How can a small protein grip a surface crowded with arginines? The site on this target, an acyltransferase from Micrococcus endophyticus, mixes positive charges with hydrophobic side chains along a helix and neighbouring loops. A binder must cover the greasy parts without stranding the charges.

Target sequence: MKRLPTLPPKVRARVRAAENRLRSRATGAHVHPTAWVMRSAWIERGATVGAHSFVNRGVEVAAGAVVTRSTEPNGLYAGVPARRVKDLD

The starting binder is a 91-residue minibinder: GKLVRMLADKAFVIFLDLLSIRYDPGDDDEVYKRYLSKLEEIGKNPEVREEVERLIEERSKEIEEIPEVRELVRELVEEVFKVLRKGEESQ

Predicted complex (target, then binder):
């Protein structure tokens, strides 16, 4: 697989905003353009990921949850505001 | 149908994850291979494969508008379509 050289920060931000919009359309979630969604994360329908929030690797954000803070990897987050409710090994 | 669309949307999210691996530094070669294997499995259903390809073509244009990643997006689309079609051939 080919990888690009490091993108300038502004370009990375533009790509991330586009990815967040497209992820929102695909899942029915609401992912803010400045949010960080790491690989292997899954955001369920109706969930919200707020500005500058960080959805870590292997995190699942339950339906209707509102993430407003950073998450630890490999956990299920639920509620408003979202809290870690289960470890997902 | 509704199930076909749900599977195609999940495949599109996989496409986004593959894209991020390509432009963001990290050692994710095994994750990348697992994602491709999932796409190959999804491609075994021709109806789902056609819908996934349609969504990718339609939606990836938004990212393709960013010049610095345009060629990468086009290359990834080609790679993903090849994998999806490989899944169909194995049926």
């Amino acid at each position: 697989m080919k990888r690009l050289p490091t993108l300038p920060p502004k370009v990375r931000a533009r790509v991330r905003a586009a990815e967040n919009r497209l992820r929102s359309r695909a899942t029915g979630a609401h992912v803010h353009p400045t949010a960080w969604v790491m690989r292997s994360a899954w955001i369920e329908r109706g969930a919200t990921v707020g500005a500058h929030s960080f959805v870590n690797r292997g995190v699942e954000v339950a339906a209707g949850a509102v993430v407003t803070r950073s998450t630890e990897p490999n956990g299920l987050y639920a509620g408003v505001p979202a809290r870690r409710v289960k470890d997902l090994d | 149908g509704k199930l076909v669309r749900m599977l195609a949307d999940k495949a599109f999210v996989i496409f986004l994850d593959l894209l991020s691996i390509r432009y963001d530094p990290g050692d994710d070669d095994e994750v990348y291979k697992r994602y491709l294997s999932k796409l190959e499995e999804i491609g075994k259903n021709p109806e789902v494969r056609e819908e996934v390809e349609r969504l990718i073509e339609e939606r990836s244009k938004e990212i393709e508008e960013i010049p610095e990643v345009r060629e990468l997006v086009r290359e990834l689309v080609e790679e993903v379509f090849k994998v999806l079609r490989k899944g169909e051939e194995s049926q």

All structures and binding changes here are a computational model's predictions, not observations. Each design makes swaps in the binder and is compared with the parent sequence, the best so far.

## Design 1

Problem: What happens to affinity with S20Y+Y23R+E62W?

Solution: Predicted affinity falls sharply. Position 20 trades a backbone hydrogen bond with target R39 for packing on M38. Binder R23 forms a salt bridge with target E19 but leaves L7 and V15, while W62 replaces salt bridges to target R21 and R25 with packing. Binder D24 also loses target R12 and R39. The lost charge pairs may outweigh the gains.

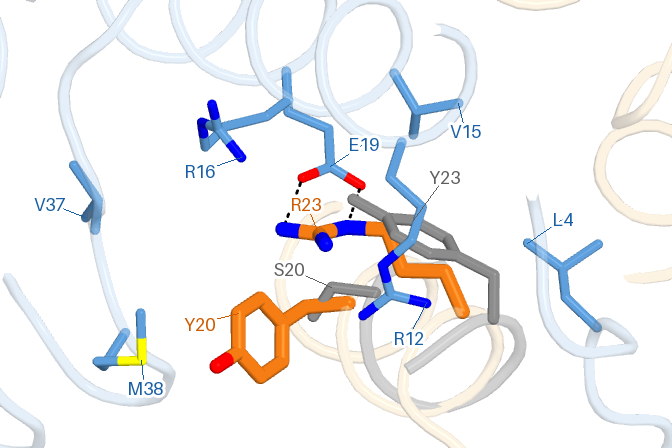
Y23R and S20Y near target E19 and M38, with old side chains gray, new ones orange and target residues blue. The close-ups each come from a single predicted structure, whose polar contacts are dashed; the text counts only contacts that most of the models share.

## Design 2

Problem: Does V13K+L16F+D17E hold the target more firmly than the parent sequence does?

Solution: No, far less firmly in the prediction. In the parent's first helix, V13 rests on target W42, L16 on L22 and R23, and D17 pairs with R23. The model cannot place this design reliably, so the cause is unresolved.

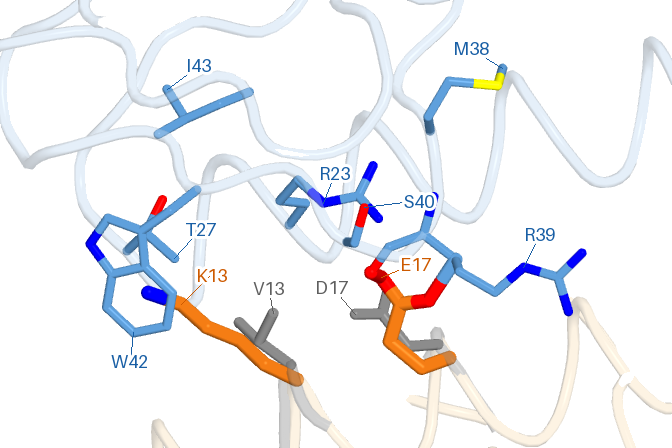
D17E and V13K near target R23, R39 and W42.

## Design 3

Problem: Should D27G+D29E be avoided?

Solution: Not necessarily; the pair is predicted to be neutral, and the parent stays. Loop residue G27 gains a backbone hydrogen bond to target R3, which D27 only grazed. E29 still touches target M1 but drops the R3 salt bridge, and binder D28 loses its bridge to R39.

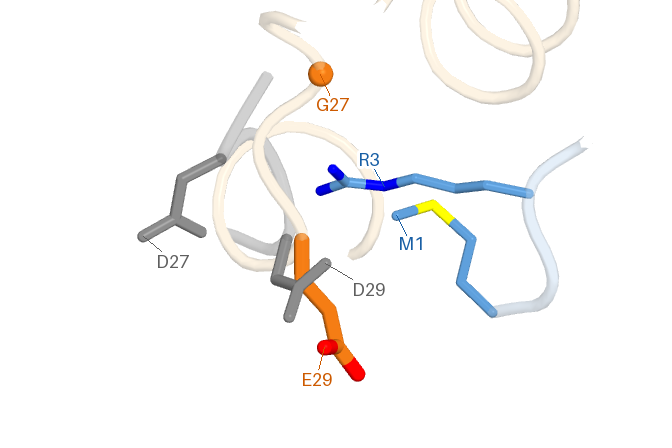
D29E and D27G near target M1 and R3.

## Design 4

Problem: How does affinity respond to I66K+E75L?

Solution: Computed affinity falls steeply. The parent's loop residue I66 lies against target R14 and V15, while E75 hardly reaches K2. Lysine beside R14 could be repelled, but no dependable pose emerges to support this.

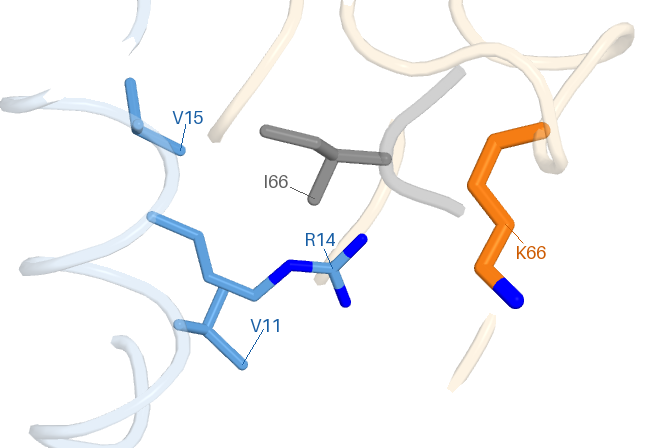
I66K, laid onto the parent's pose, near target V11, R14 and V15.

## Design 5

Problem: Is the target bound more firmly with D17E+I21E+E62V?

Solution: No, modelled binding is much weaker. E17 keeps the salt bridge to target R23. E21 gives up packing on target M1 and pairs with R39, as binder D28 loses that partner. V62 touches target L22 but cannot pair with R21 or R25. The added acid seems merely to relocate a salt bridge while other contacts disappear.

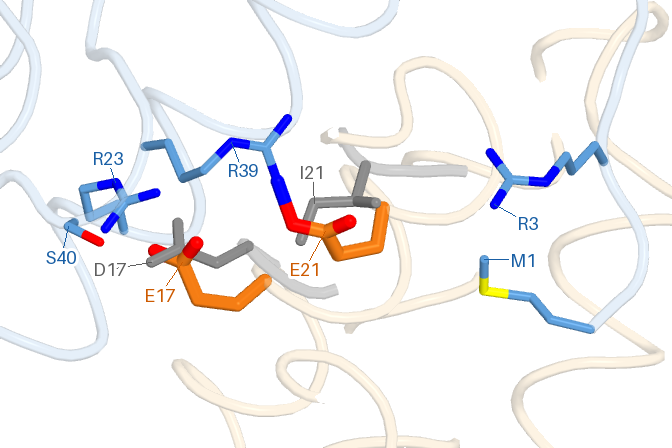
D17E and I21E near target M1, R23 and R39.

## Design 6

Problem: Is Y32M+R59Y best avoided?

Solution: Yes, predicted binding drops. M32, in helix 2, still packs on target M1, and Y59, in helix 3, extends its reach from L22 to R25 and A26. However, binder I21 leaves target M1, and R22 loses a hydrogen bond to target K2's backbone. Disturbing that end of the interface may be the cost.

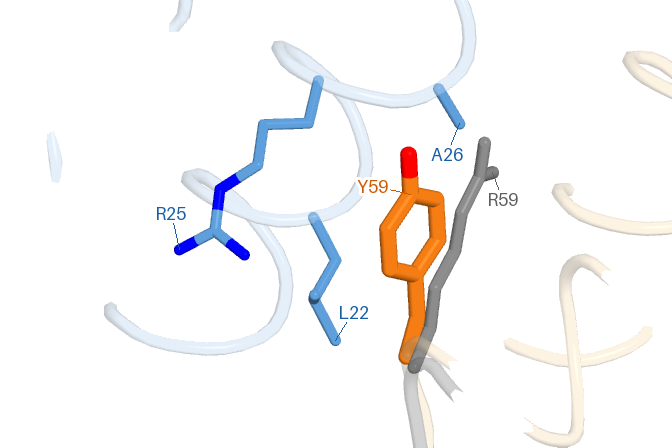
R59Y near target L22, R25 and A26.

## Design 7

Problem: What does D9P+K10L+I21M do to affinity?

Solution: Predicted affinity plunges, and the pose is uncertain. In the parent, D9 touches target A26, K10 touches W42, and I21 touches M1 and R39. Proline cannot donate a backbone hydrogen bond and may disrupt helix 1, though the other swaps could contribute.

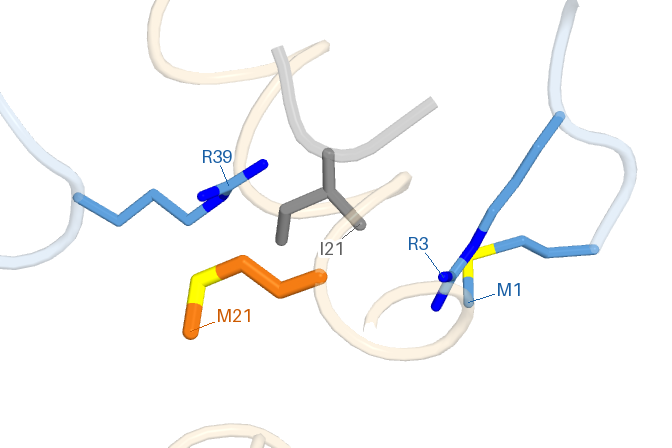
I21M, laid onto the parent's pose, near target M1, R3 and R39.

## Design 8

Problem: Does D9N+D29E give a firmer hold than the parent sequence?

Solution: Yes, the predicted hold is firmer, and this becomes the parent sequence. N9 sheds a charge and stays against target A26, while E29 lets go of target M1 and R3. These contacts do not explain the gain. D29E was also in neutral design 3, which hints at D9N without isolating it.

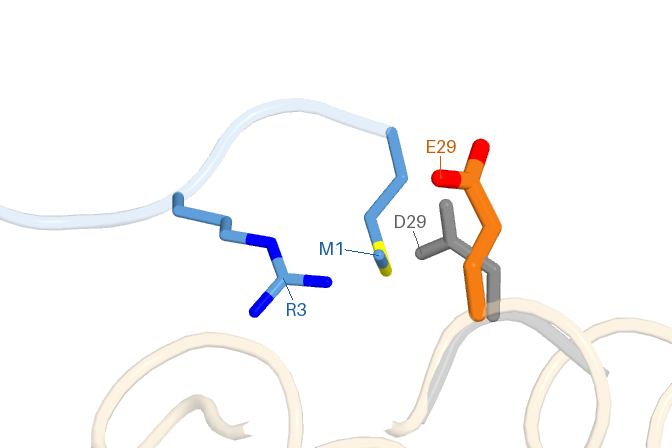
D29E near target M1 and R3.

## Design 9

Problem: Should F12L+L16F be avoided?

Solution: Yes, computed binding drops heavily. Moving the aromatic ring one helical turn takes position 12 off target L22. F16 keeps L22 but trades target R23 for E19, against which binder Y23 stops packing. The composition is unchanged, so shape probably matters here.

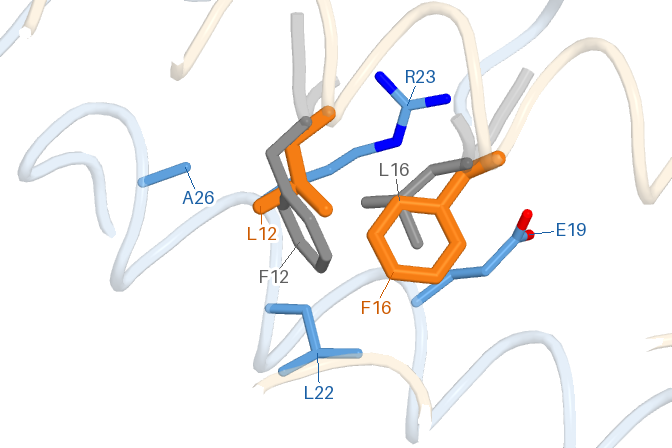
L16F and F12L near target E19, L22, R23 and A26.

## Design 10

Problem: What happens to affinity with V13A+I66E?

Solution: Predicted affinity falls greatly. A13 still touches target W42, and E66 keeps R14 and V15 while adding a salt bridge to R14. Alanine offers less surface, and a charge beside V15 may be costly to strip of water.

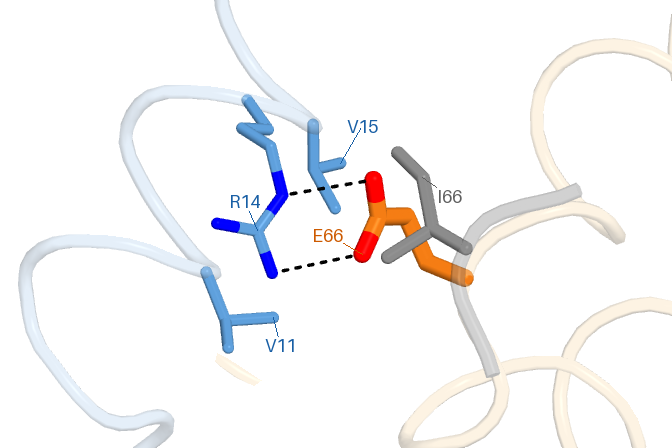
I66E near target V11, R14 and V15.

## Design 11

Problem: Does E62D+P67K tighten the grip?

Solution: No, the modelled grip is about as firm, so the parent stays. The shorter D62 keeps the salt bridge to target R21, adds R25 and touches L22. P67 only brushed target R14, and K67 finds no lasting partner. Either acid appears to serve at 62.

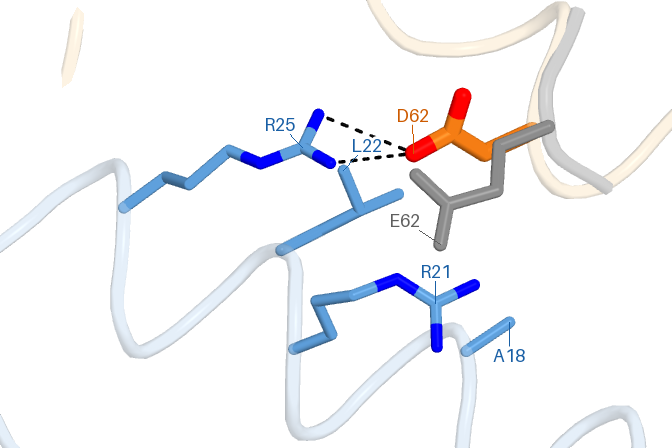
E62D near target R21, L22 and R25.

## Design 12

Problem: Is I21N+E65D+V69N one to avoid?

Solution: Yes, expected binding drops sharply. N21 abandons target M1 and R39, N69 withdraws from L4, L7 and V15, and D65 loses a marginal touch on R14. Binder R22 also loses its backbone pairing with target L4. Polar amides probably suit these greasy spots poorly.

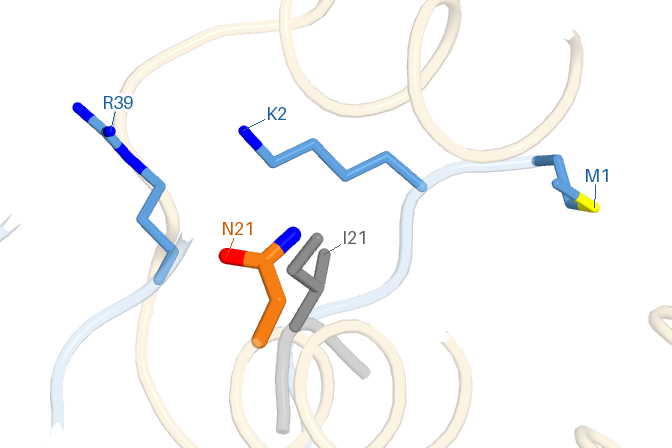
I21N near target M1, K2 and R39.

## Design 13

Problem: How does affinity change with L7I+S20Q+Y23L?

Solution: Predicted affinity rises, giving a new parent sequence. Q20, longer than serine, hydrogen-bonds to the backbone of target V37 and R39 and packs on M38. L23 loses tyrosine's hydrogen bond to target E19 and only skims its hydrophobic neighbours. Position 7 has no steady contact either way. Glutamine's amide is a plausible source of the gain, since Y20 in design 1 only packed, but neither swap was tested alone.

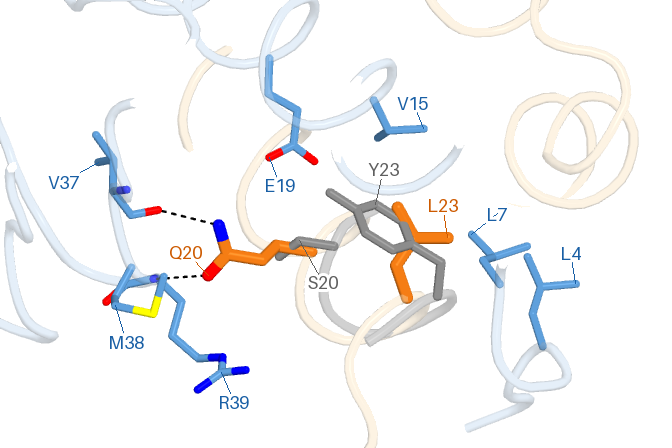
Y23L and S20Q near target E19, V37, M38 and R39.

## Design 14

Problem: Is the target held more firmly with Y35E+I63L?

Solution: Yes, more firmly in the prediction, and both swaps join the parent sequence. E35 loses tyrosine's hydrogen bonds to target S40, while L63 packs on L22 as isoleucine did. Binder V31 gains target R39, and E62 loses R25. The contacts give no clear reason; better leucine fit or added negative charge might help.

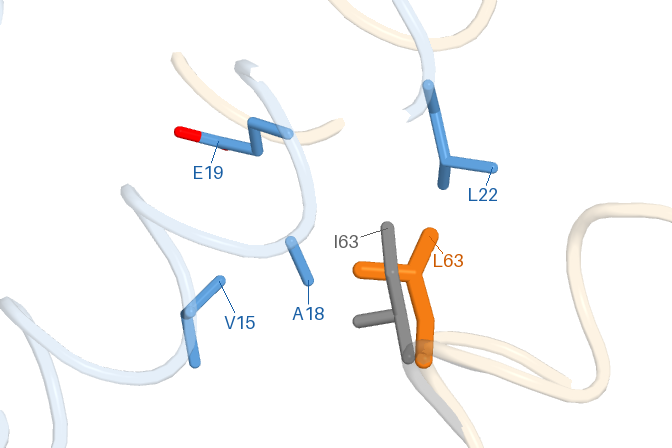
I63L near target V15, A18 and L22.

## Design 15

Problem: Should D28T+E68K be avoided?

Solution: Not necessarily; predicted binding is about level, and the parent stays. T28 loses the salt bridge to target R39, but binder D27 takes it over, perhaps compensating. K68 keeps touching target V11 and adds P8.

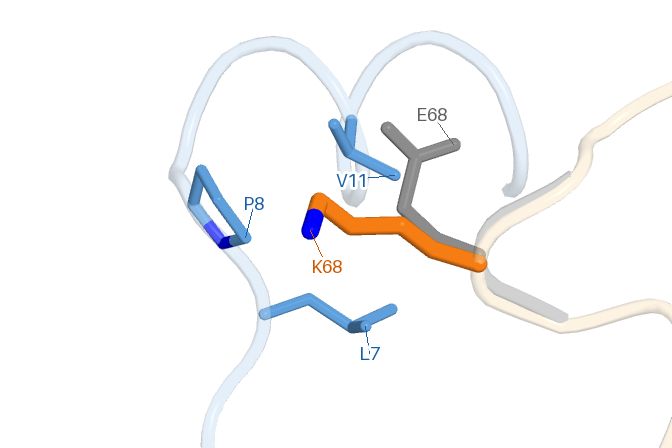
E68K near target L7, P8 and V11.

## Design 16

Problem: What does D17N+V69I do to affinity?

Solution: Computed affinity falls. N17 reduces the salt bridge with target R23 to a hydrogen bond and loses R39 and S40. I69 keeps target V15 and adds L7. The missing charge is the likelier cause, though the swaps are not separated.

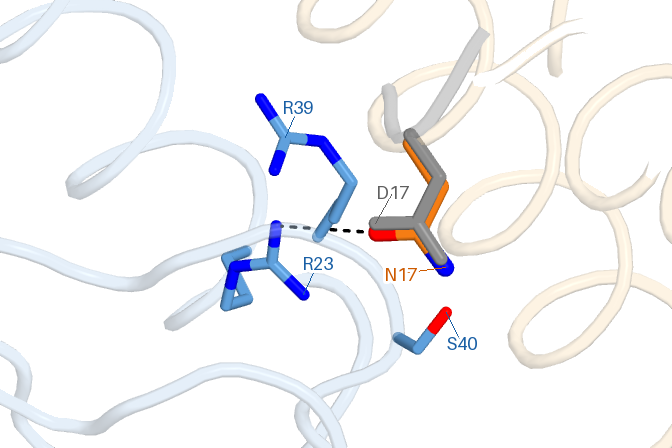
D17N near target R23, R39 and S40.

## What the target wants

Design 14 is the best overall, carrying D9N+D29E, L7I+S20Q+Y23L and Y35E+I63L. It is predicted to bind far better than the start, with a confidently modelled interface.

Final sequence: GKLVRMIANKAFVIFLDLLQIRLDPGDDEEVYKRELSKLEEIGKNPEVREEVERLIEERSKELEEIPEVRELVRELVEEVFKVLRKGEESQ

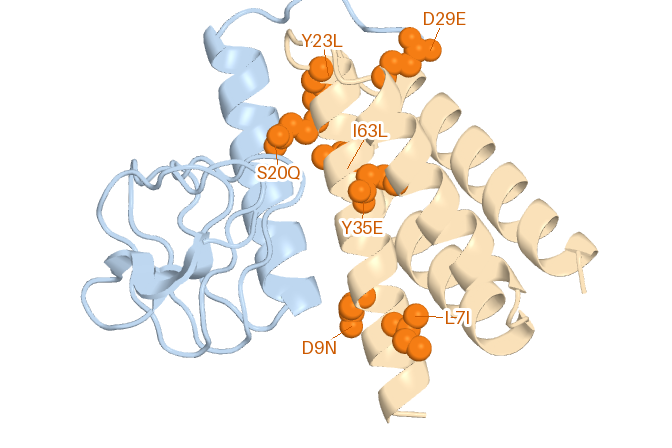
The final complex, with the target pale blue, the binder pale orange and side chains differing from the start as orange spheres.

The predictions favor hydrophobic cover in several places: binder F12, L16 and L63 around target L22, V13 on W42, I21 on M1 and R39, and I66 and V69 on V15. They favor acids facing target arginines: binder D17 at R23, D24 at R12, an acid at 27 or 28 near R39, and either acid at 62 near R21. Binder Q20 and R22 anchor the target's backbone through hydrogen bonds, while the tyrosines at 23 and 35 appear replaceable.

Because every swap came with others, the cautions are tentative. The predictions disfavor charged or polar residues at 21 and 66, asparagine at 69, exchanging F12 and L16, proline at 9, and losing the acid at 17 or 62. Even on this arginine-rich surface, a new salt bridge does not appear to repay the loss of a hydrophobic side chain.